# Designing a minibinder for a BolA family regulator

Our target was a bacterial BolA family transcriptional regulator.

Target sequence: MASKKLKQKIYDSLKSGYFSETTDLVDVSDGFDDLVHVVIVSRKFDGKLARERHNLIWSELTKQLSNEEWGHVSLSIGASPEDVKTL

Starting minibinder: QSKLETLIELLSQFNEQLIKKIKKKGKDDDEAFEEVKEEIEKFLKEDGFDPEDVEPVEGPNGIVINTPVNPSFFKVIPKLIKLLLQ

Predicted starting complex, target first:
Amino acid sequence: MASKKLKQKIYDSLKSGYFSETTDLVDVSDGFDDLVHVVIVSRKFDGKLARERHNLIWSELTKQLSNEEWGHVSLSIGASPEDVKTL
Amino acid sequence: QSKLETLIELLSQFNEQLIKKIKKKGKDDDEAFEEVKEEIEKFLKEDGFDPEDVEPVEGPNGIVINTPVNPSFFKVIPKLIKLLLQ
């Protein structure tokens, strides 16, 4: 399991930063071993290609966290509300 | 359990198998990643799925999946997990 402090810091960095809309959903959970998974649902992903969504998330992660901290993130998913509706 | 939660669990399983497969190659991690990525892309293309929709990106601790959430993933991701377990 990843450190609770690390997961909270990742959450706070995303939710208080670029993904700070009240309708933005940020989920930070355990992955394999001590790794971390990040899932964000946001209208900021509307119409964005996969690479663009990656760049939005990782620009924020690398700006807010040290290399050691963001290095724990092994899965990042950026979904628009429309993506979720069409599942 | 919502469909999104189910899909995240599948992607988490896929992510785990990717990391394990890369580590099992017994060579430089960058070289191993490229080999596994090529296998995945070939499989997706043969199955009629656009490889850029599942764009593995090398991170310091594994592969990051950066894709629009897509209903076809309920069918595709289990197939990818099976491929990696071979």

Every structure and binding outcome here was predicted by computer, and none was measured.

## 1. V64G

By the model's reckoning, the V64G variant was a far weaker binder than its parent, the starting design. The valine, on the binder's second strand, had rested against target H54, W58 and S74. Glycine only grazed S74, and probably loosened the strand too.

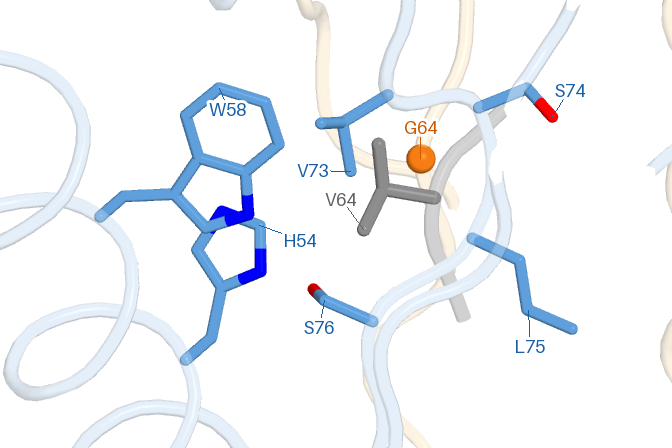
V64G, with the old side chain gray, the new residue orange, and target residues including H54, W58 and S74 blue. These views use one predicted model apiece and draw its polar contacts as dashes; the text follows the consensus of the predictions, so the two can differ.

## 2. N15H

The N15H change hurt predicted binding. From the binder's first helix, asparagine had hydrogen-bonded to both the backbone and side chain of target S74. Histidine still touched S74 but made neither bond, and binder K20 lost contact with target F32.

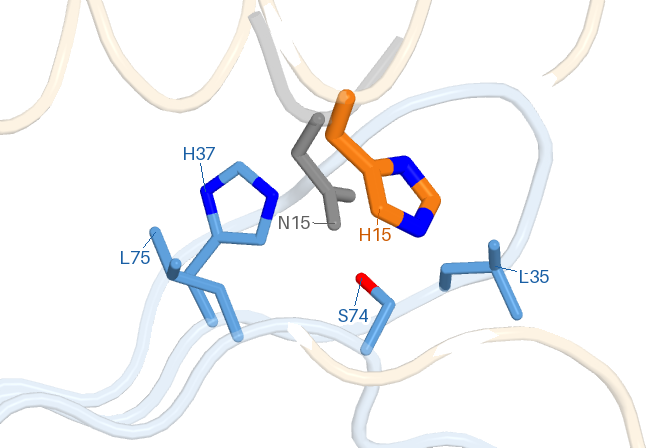
N15H beside target L35, H37, S74 and L75.

## 3. L11F

Our model suggested that L11F severely hindered recognition of the target. This first-helix leucine had leaned on target I77, and the variant could not be placed reliably. Perhaps the rigid ring needed more room.

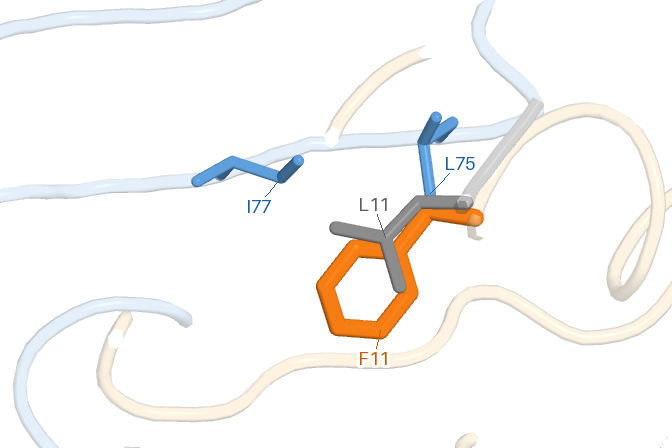
L11F with target L75 and I77.

## 4. N15S and F74W

Together, N15S and F74W gave a far weaker predicted binder. Binder N15 had bonded to target S74, while F74, in the third helix, had met target L87. No dependable pose emerged, and we could not apportion the blame.

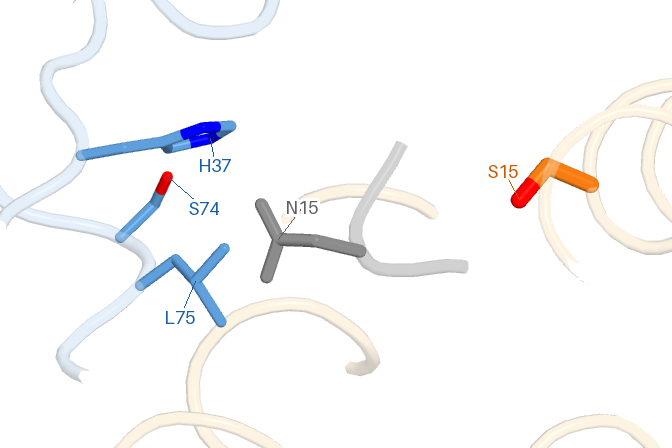
N15S overlaid on the parent's pose, near target H37, S74 and L75.

## 5. N15D

The N15D change badly hurt modelled binding, leaving the pose uncertain. Aspartate has nearly asparagine's shape, but it is charged and its side chain cannot donate a hydrogen bond. That suggested target S74 needed a neutral donor.

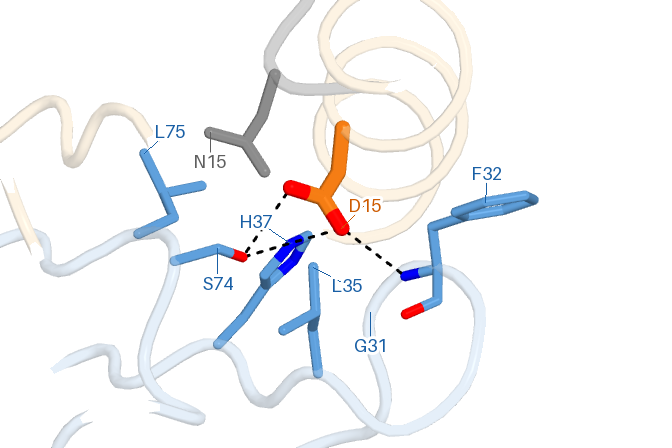
N15D among target F32, L35, H37 and S74.

## 6. P71M

According to the model, P71M greatly impaired recognition. Proline, in the binder's third helix, had sat against target L87. With no trustworthy pose for the variant, we could only guess that its compact, rigid ring mattered.

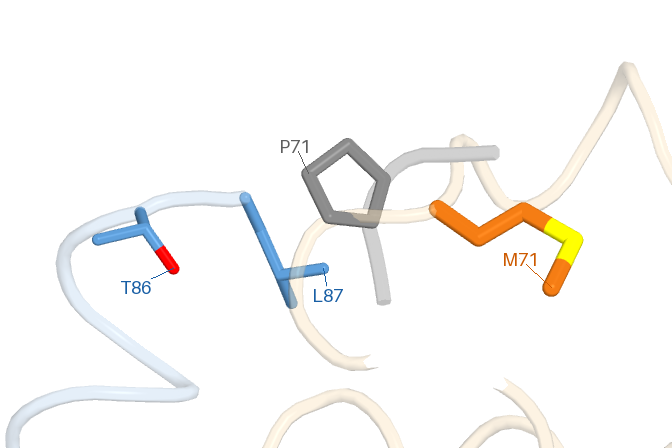
P71M overlaid on the parent's pose, beside target T86 and L87.

## 7. S12A and P68I

By the model's reckoning, the design with S12A and P68I bound more strongly, and it became the parent. In the first helix, alanine gave up serine's hydrogen bond to target H37 and only brushed H37 and L75. In a binder loop, isoleucine kept proline's contacts with target A50 and R53, possibly with a better hydrophobic fit, while neighboring V69 lost target A79. This design alone could not separate the two substitutions.

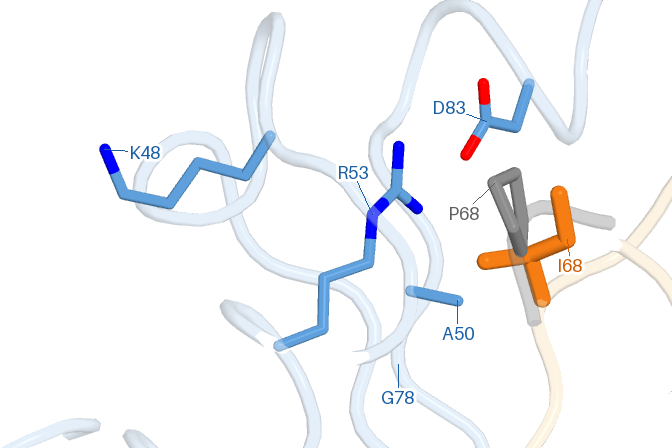
P68I with target residues including A50 and R53.

## 8. I63S and N66H

Combining I63S and N66H on the second strand sharply hurt predicted binding. Binder I63 had only skimmed target S74, whereas N66 had touched target H54 and hydrogen-bonded to W58 and S76. The variant found no convincing pose. Either losing a hydrophobic side chain or disturbing those bonds could have been responsible.

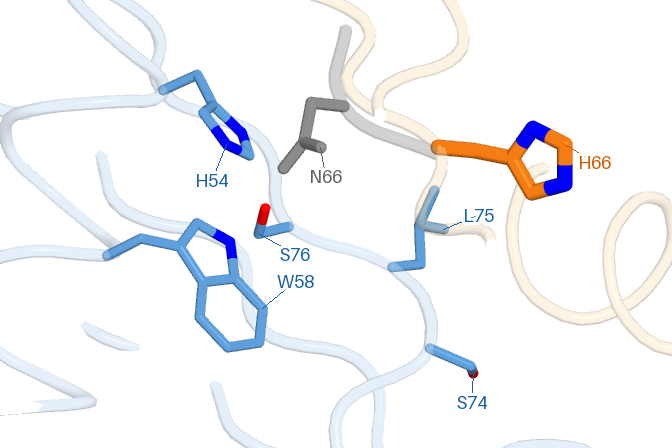
N66H near target H54, W58 and S76.

## 9. A12F

Our model suggested that A12F strongly hindered recognition. Phenylalanine pressed against target H37, which alanine had hardly reached, and binder V69 regained target A79. But binder N15 lost a hydrogen bond to H37, so the ring may have crowded a useful polar contact.

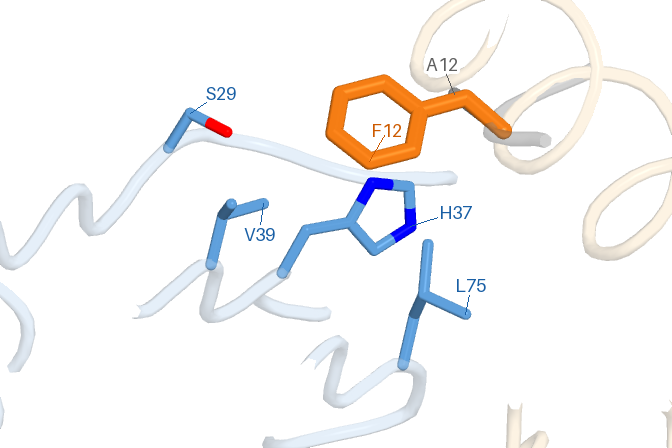
A12F beside target S29, H37, V39 and L75.

## 10. N61A

The N61A variant was computed to bind far more weakly than the parent. Asparagine, in a binder loop, had lain against target G71, and with alanine the binder's placement became doubtful. The position seemed to need more reach or polarity.

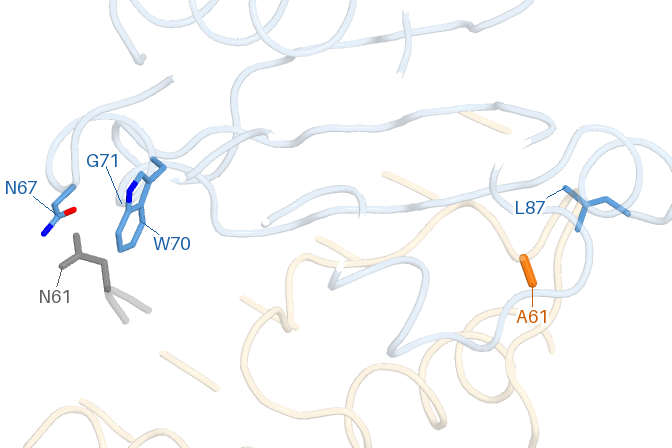
N61A overlaid on the parent's pose, near target N67, W70 and G71.

## 11. N61K

The N61K change helped predicted binding and was carried forward. Lysine kept the contact with target G71, reached H72 and formed a salt bridge with E68, while binder P60 settled against G71. A long chain with a positive tip apparently suited this acidic neighbor.

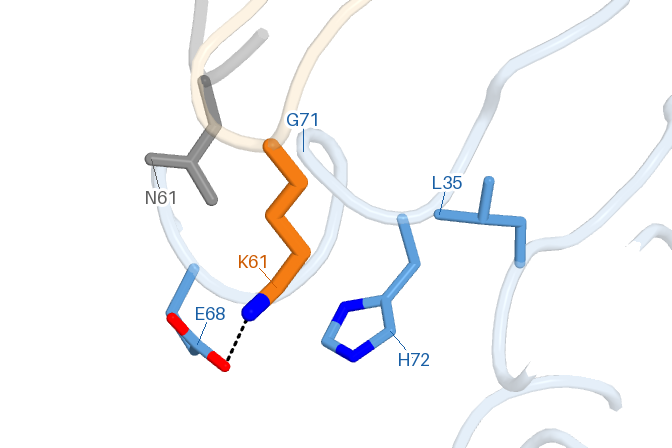
N61K with target L35, E68, G71 and H72.

## 12. L4F

In the model, L4F hindered recognition. This first-helix leucine had touched target V84 and L87, and phenylalanine added V39, V41 and A79. New contacts appeared elsewhere too, but binder E52 lost its salt bridge to target R51, and binder V64 and F74 lost their packing against target S74 and L87, respectively. The ring may have shifted the whole binder, so a local gain carried distant costs.

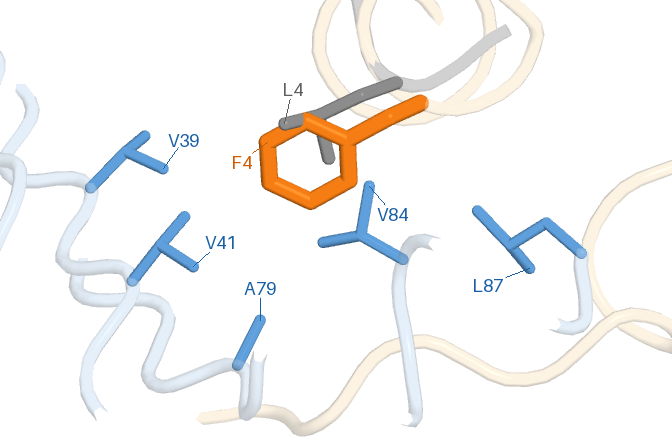
L4F among target V39, V41, A79, V84 and L87.

## 13. K61F

By the model's reckoning, K61F made a much weaker binder. Phenylalanine touched target E68 and G71 but could not replace the salt bridge. Despite new polar contacts elsewhere, binder N66 lost hydrogen bonds to target W58 and S76, and binder T67 lost its backbone bond to S76. Lysine may have helped keep that strand aligned.

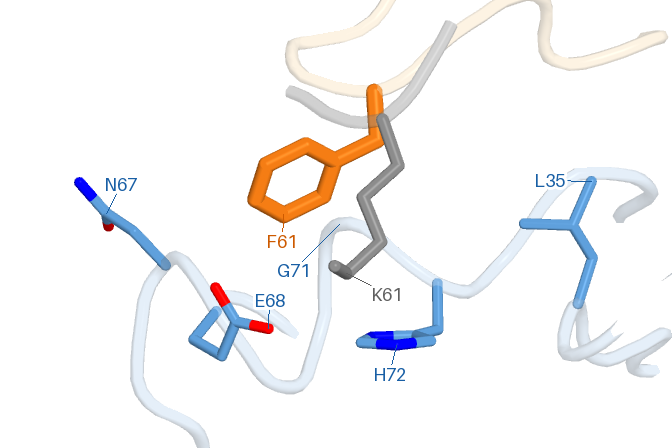
K61F near target E68, G71 and H72.

## 14. P60L

The P60L change greatly hurt expected binding. This loop proline had nestled against target W70 and G71, and the variant had no reliable pose. Leucine is also hydrophobic, so the missing ingredient was plausibly proline's shaping of the loop.

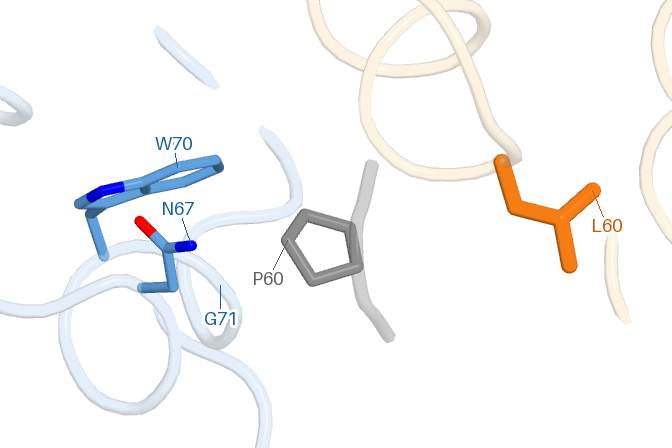
P60L overlaid on the parent's pose, beside target N67, W70 and G71.

## 15. I19K

Our model suggested that I19K enhanced recognition, and this design became the parent. The first-helix isoleucine had covered target F32, whereas lysine scarcely reached target L35. Binder L7 and L11 lost contact with target L87 and I77, respectively, and binder N15 kept only its bond to the backbone of target S74. These contacts did not explain the gain.

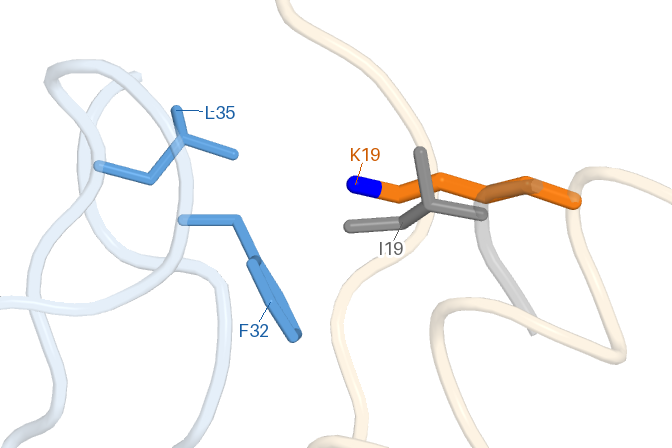
I19K with target F32 and L35.

## 16. E52D and F74Y

The variant carrying E52D and F74Y was a far weaker predicted binder. From a binder loop, E52 had made a salt bridge to target R51 and a backbone hydrogen bond to H54. The shorter aspartate merely grazed A50 and R51. Tyrosine lost F74's faint contact with target L87, and the second strand lost bonds to target W58 and S76. Shortening the acid was a plausible cause, but neither substitution was tried alone.

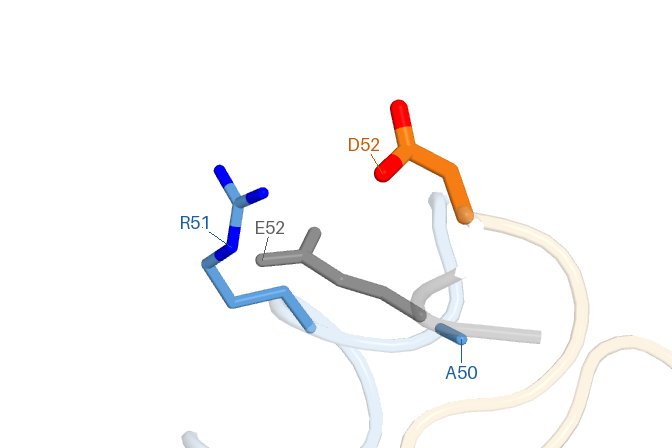
E52D beside target A50 and R51.

## 17. I68P

The I68P change, restoring the original proline, badly hurt predicted binding. Isoleucine had packed against target A50 and R53, but proline only brushed A50. Binder I65 also lost its backbone bond to target S74 and its contact with L75. This isolated the value of isoleucine, at least in this parent.

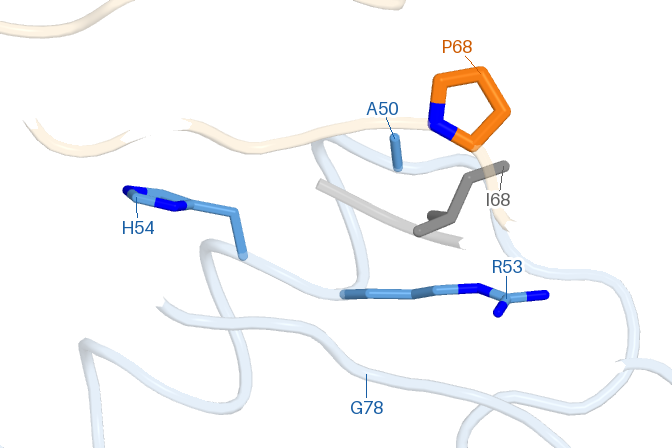
I68P with target A50, R53, H54 and G78.

## 18. N15K

The model indicated that N15K severely hindered recognition, and it offered no secure pose. Asparagine had still bonded to the backbone of target S74. Lysine can donate hydrogen bonds too, but its length and charge probably fitted poorly.

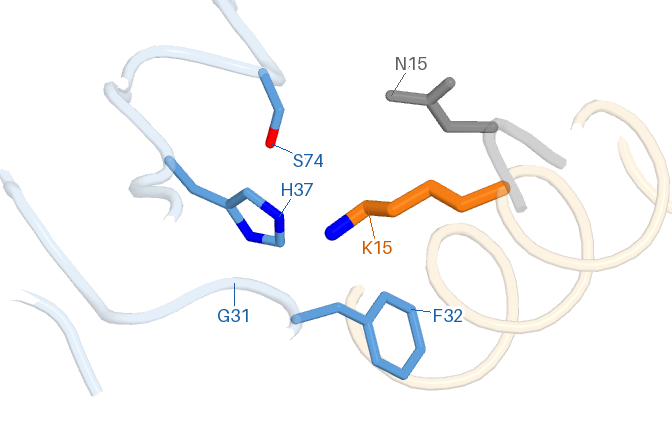
N15K overlaid on the parent's pose, near target F32, H37 and S74.

## 19. F73I

By the model's reckoning, the F73I variant bound far more weakly. Neither residue, in the third helix, made steady contact with the target. Yet while the first helix gained packing, binder E52 and I65 lost backbone hydrogen bonds to target H54 and S74, respectively. Phenylalanine may have supported the interface from within the binder's fold.

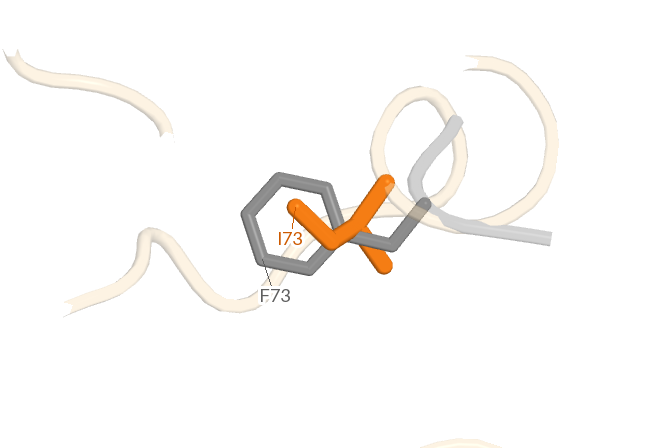
F73I, with no target residue close enough to be drawn.

## What the predictions favored

The best was design 15, which carried S12A, I19K, N61K and P68I and was predicted to bind far better than the starting design.

Final minibinder: QSKLETLIELLAQFNEQLKKKIKKKGKDDDEAFEEVKEEIEKFLKEDGFDPEDVEPVEGPKGIVINTIVNPSFFKVIPKLIKLLLQ

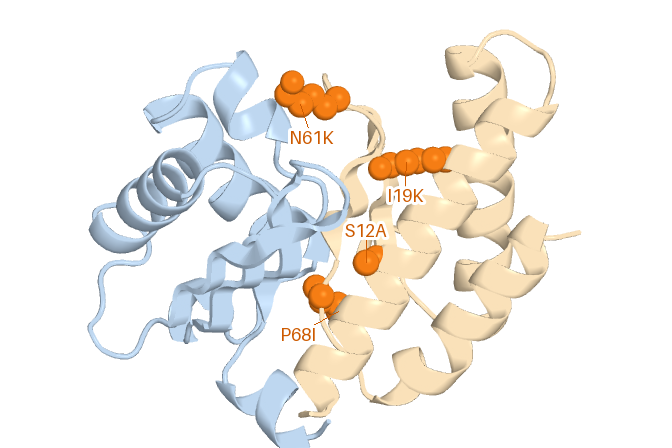
The final complex, with the target pale blue, the binder pale orange and the substituted side chains as orange spheres.

So what did this target want? The predictions favored a binder strand paired with the target's own, with I65 and T67 making backbone bonds to target S74, S76 and G78, and V64 and N66 meeting target W58. In the binder's loops, they favored proline at 60, a long positive side chain at 61 for target E68, a branched hydrophobic one at 68 for target A50 and R53, and probably glutamate at 52 for target R51.

In the binder's helices, they preferred leucine at 4 and 11, a small residue at 12, asparagine at 15 for target S74, lysine over isoleucine at 19, proline at 71 and phenylalanine at 73. They argued against replacing N15, stripping the side chain from 64, or putting phenylalanine at 4, 11, 12 or 61, even where the ring touched more of the target.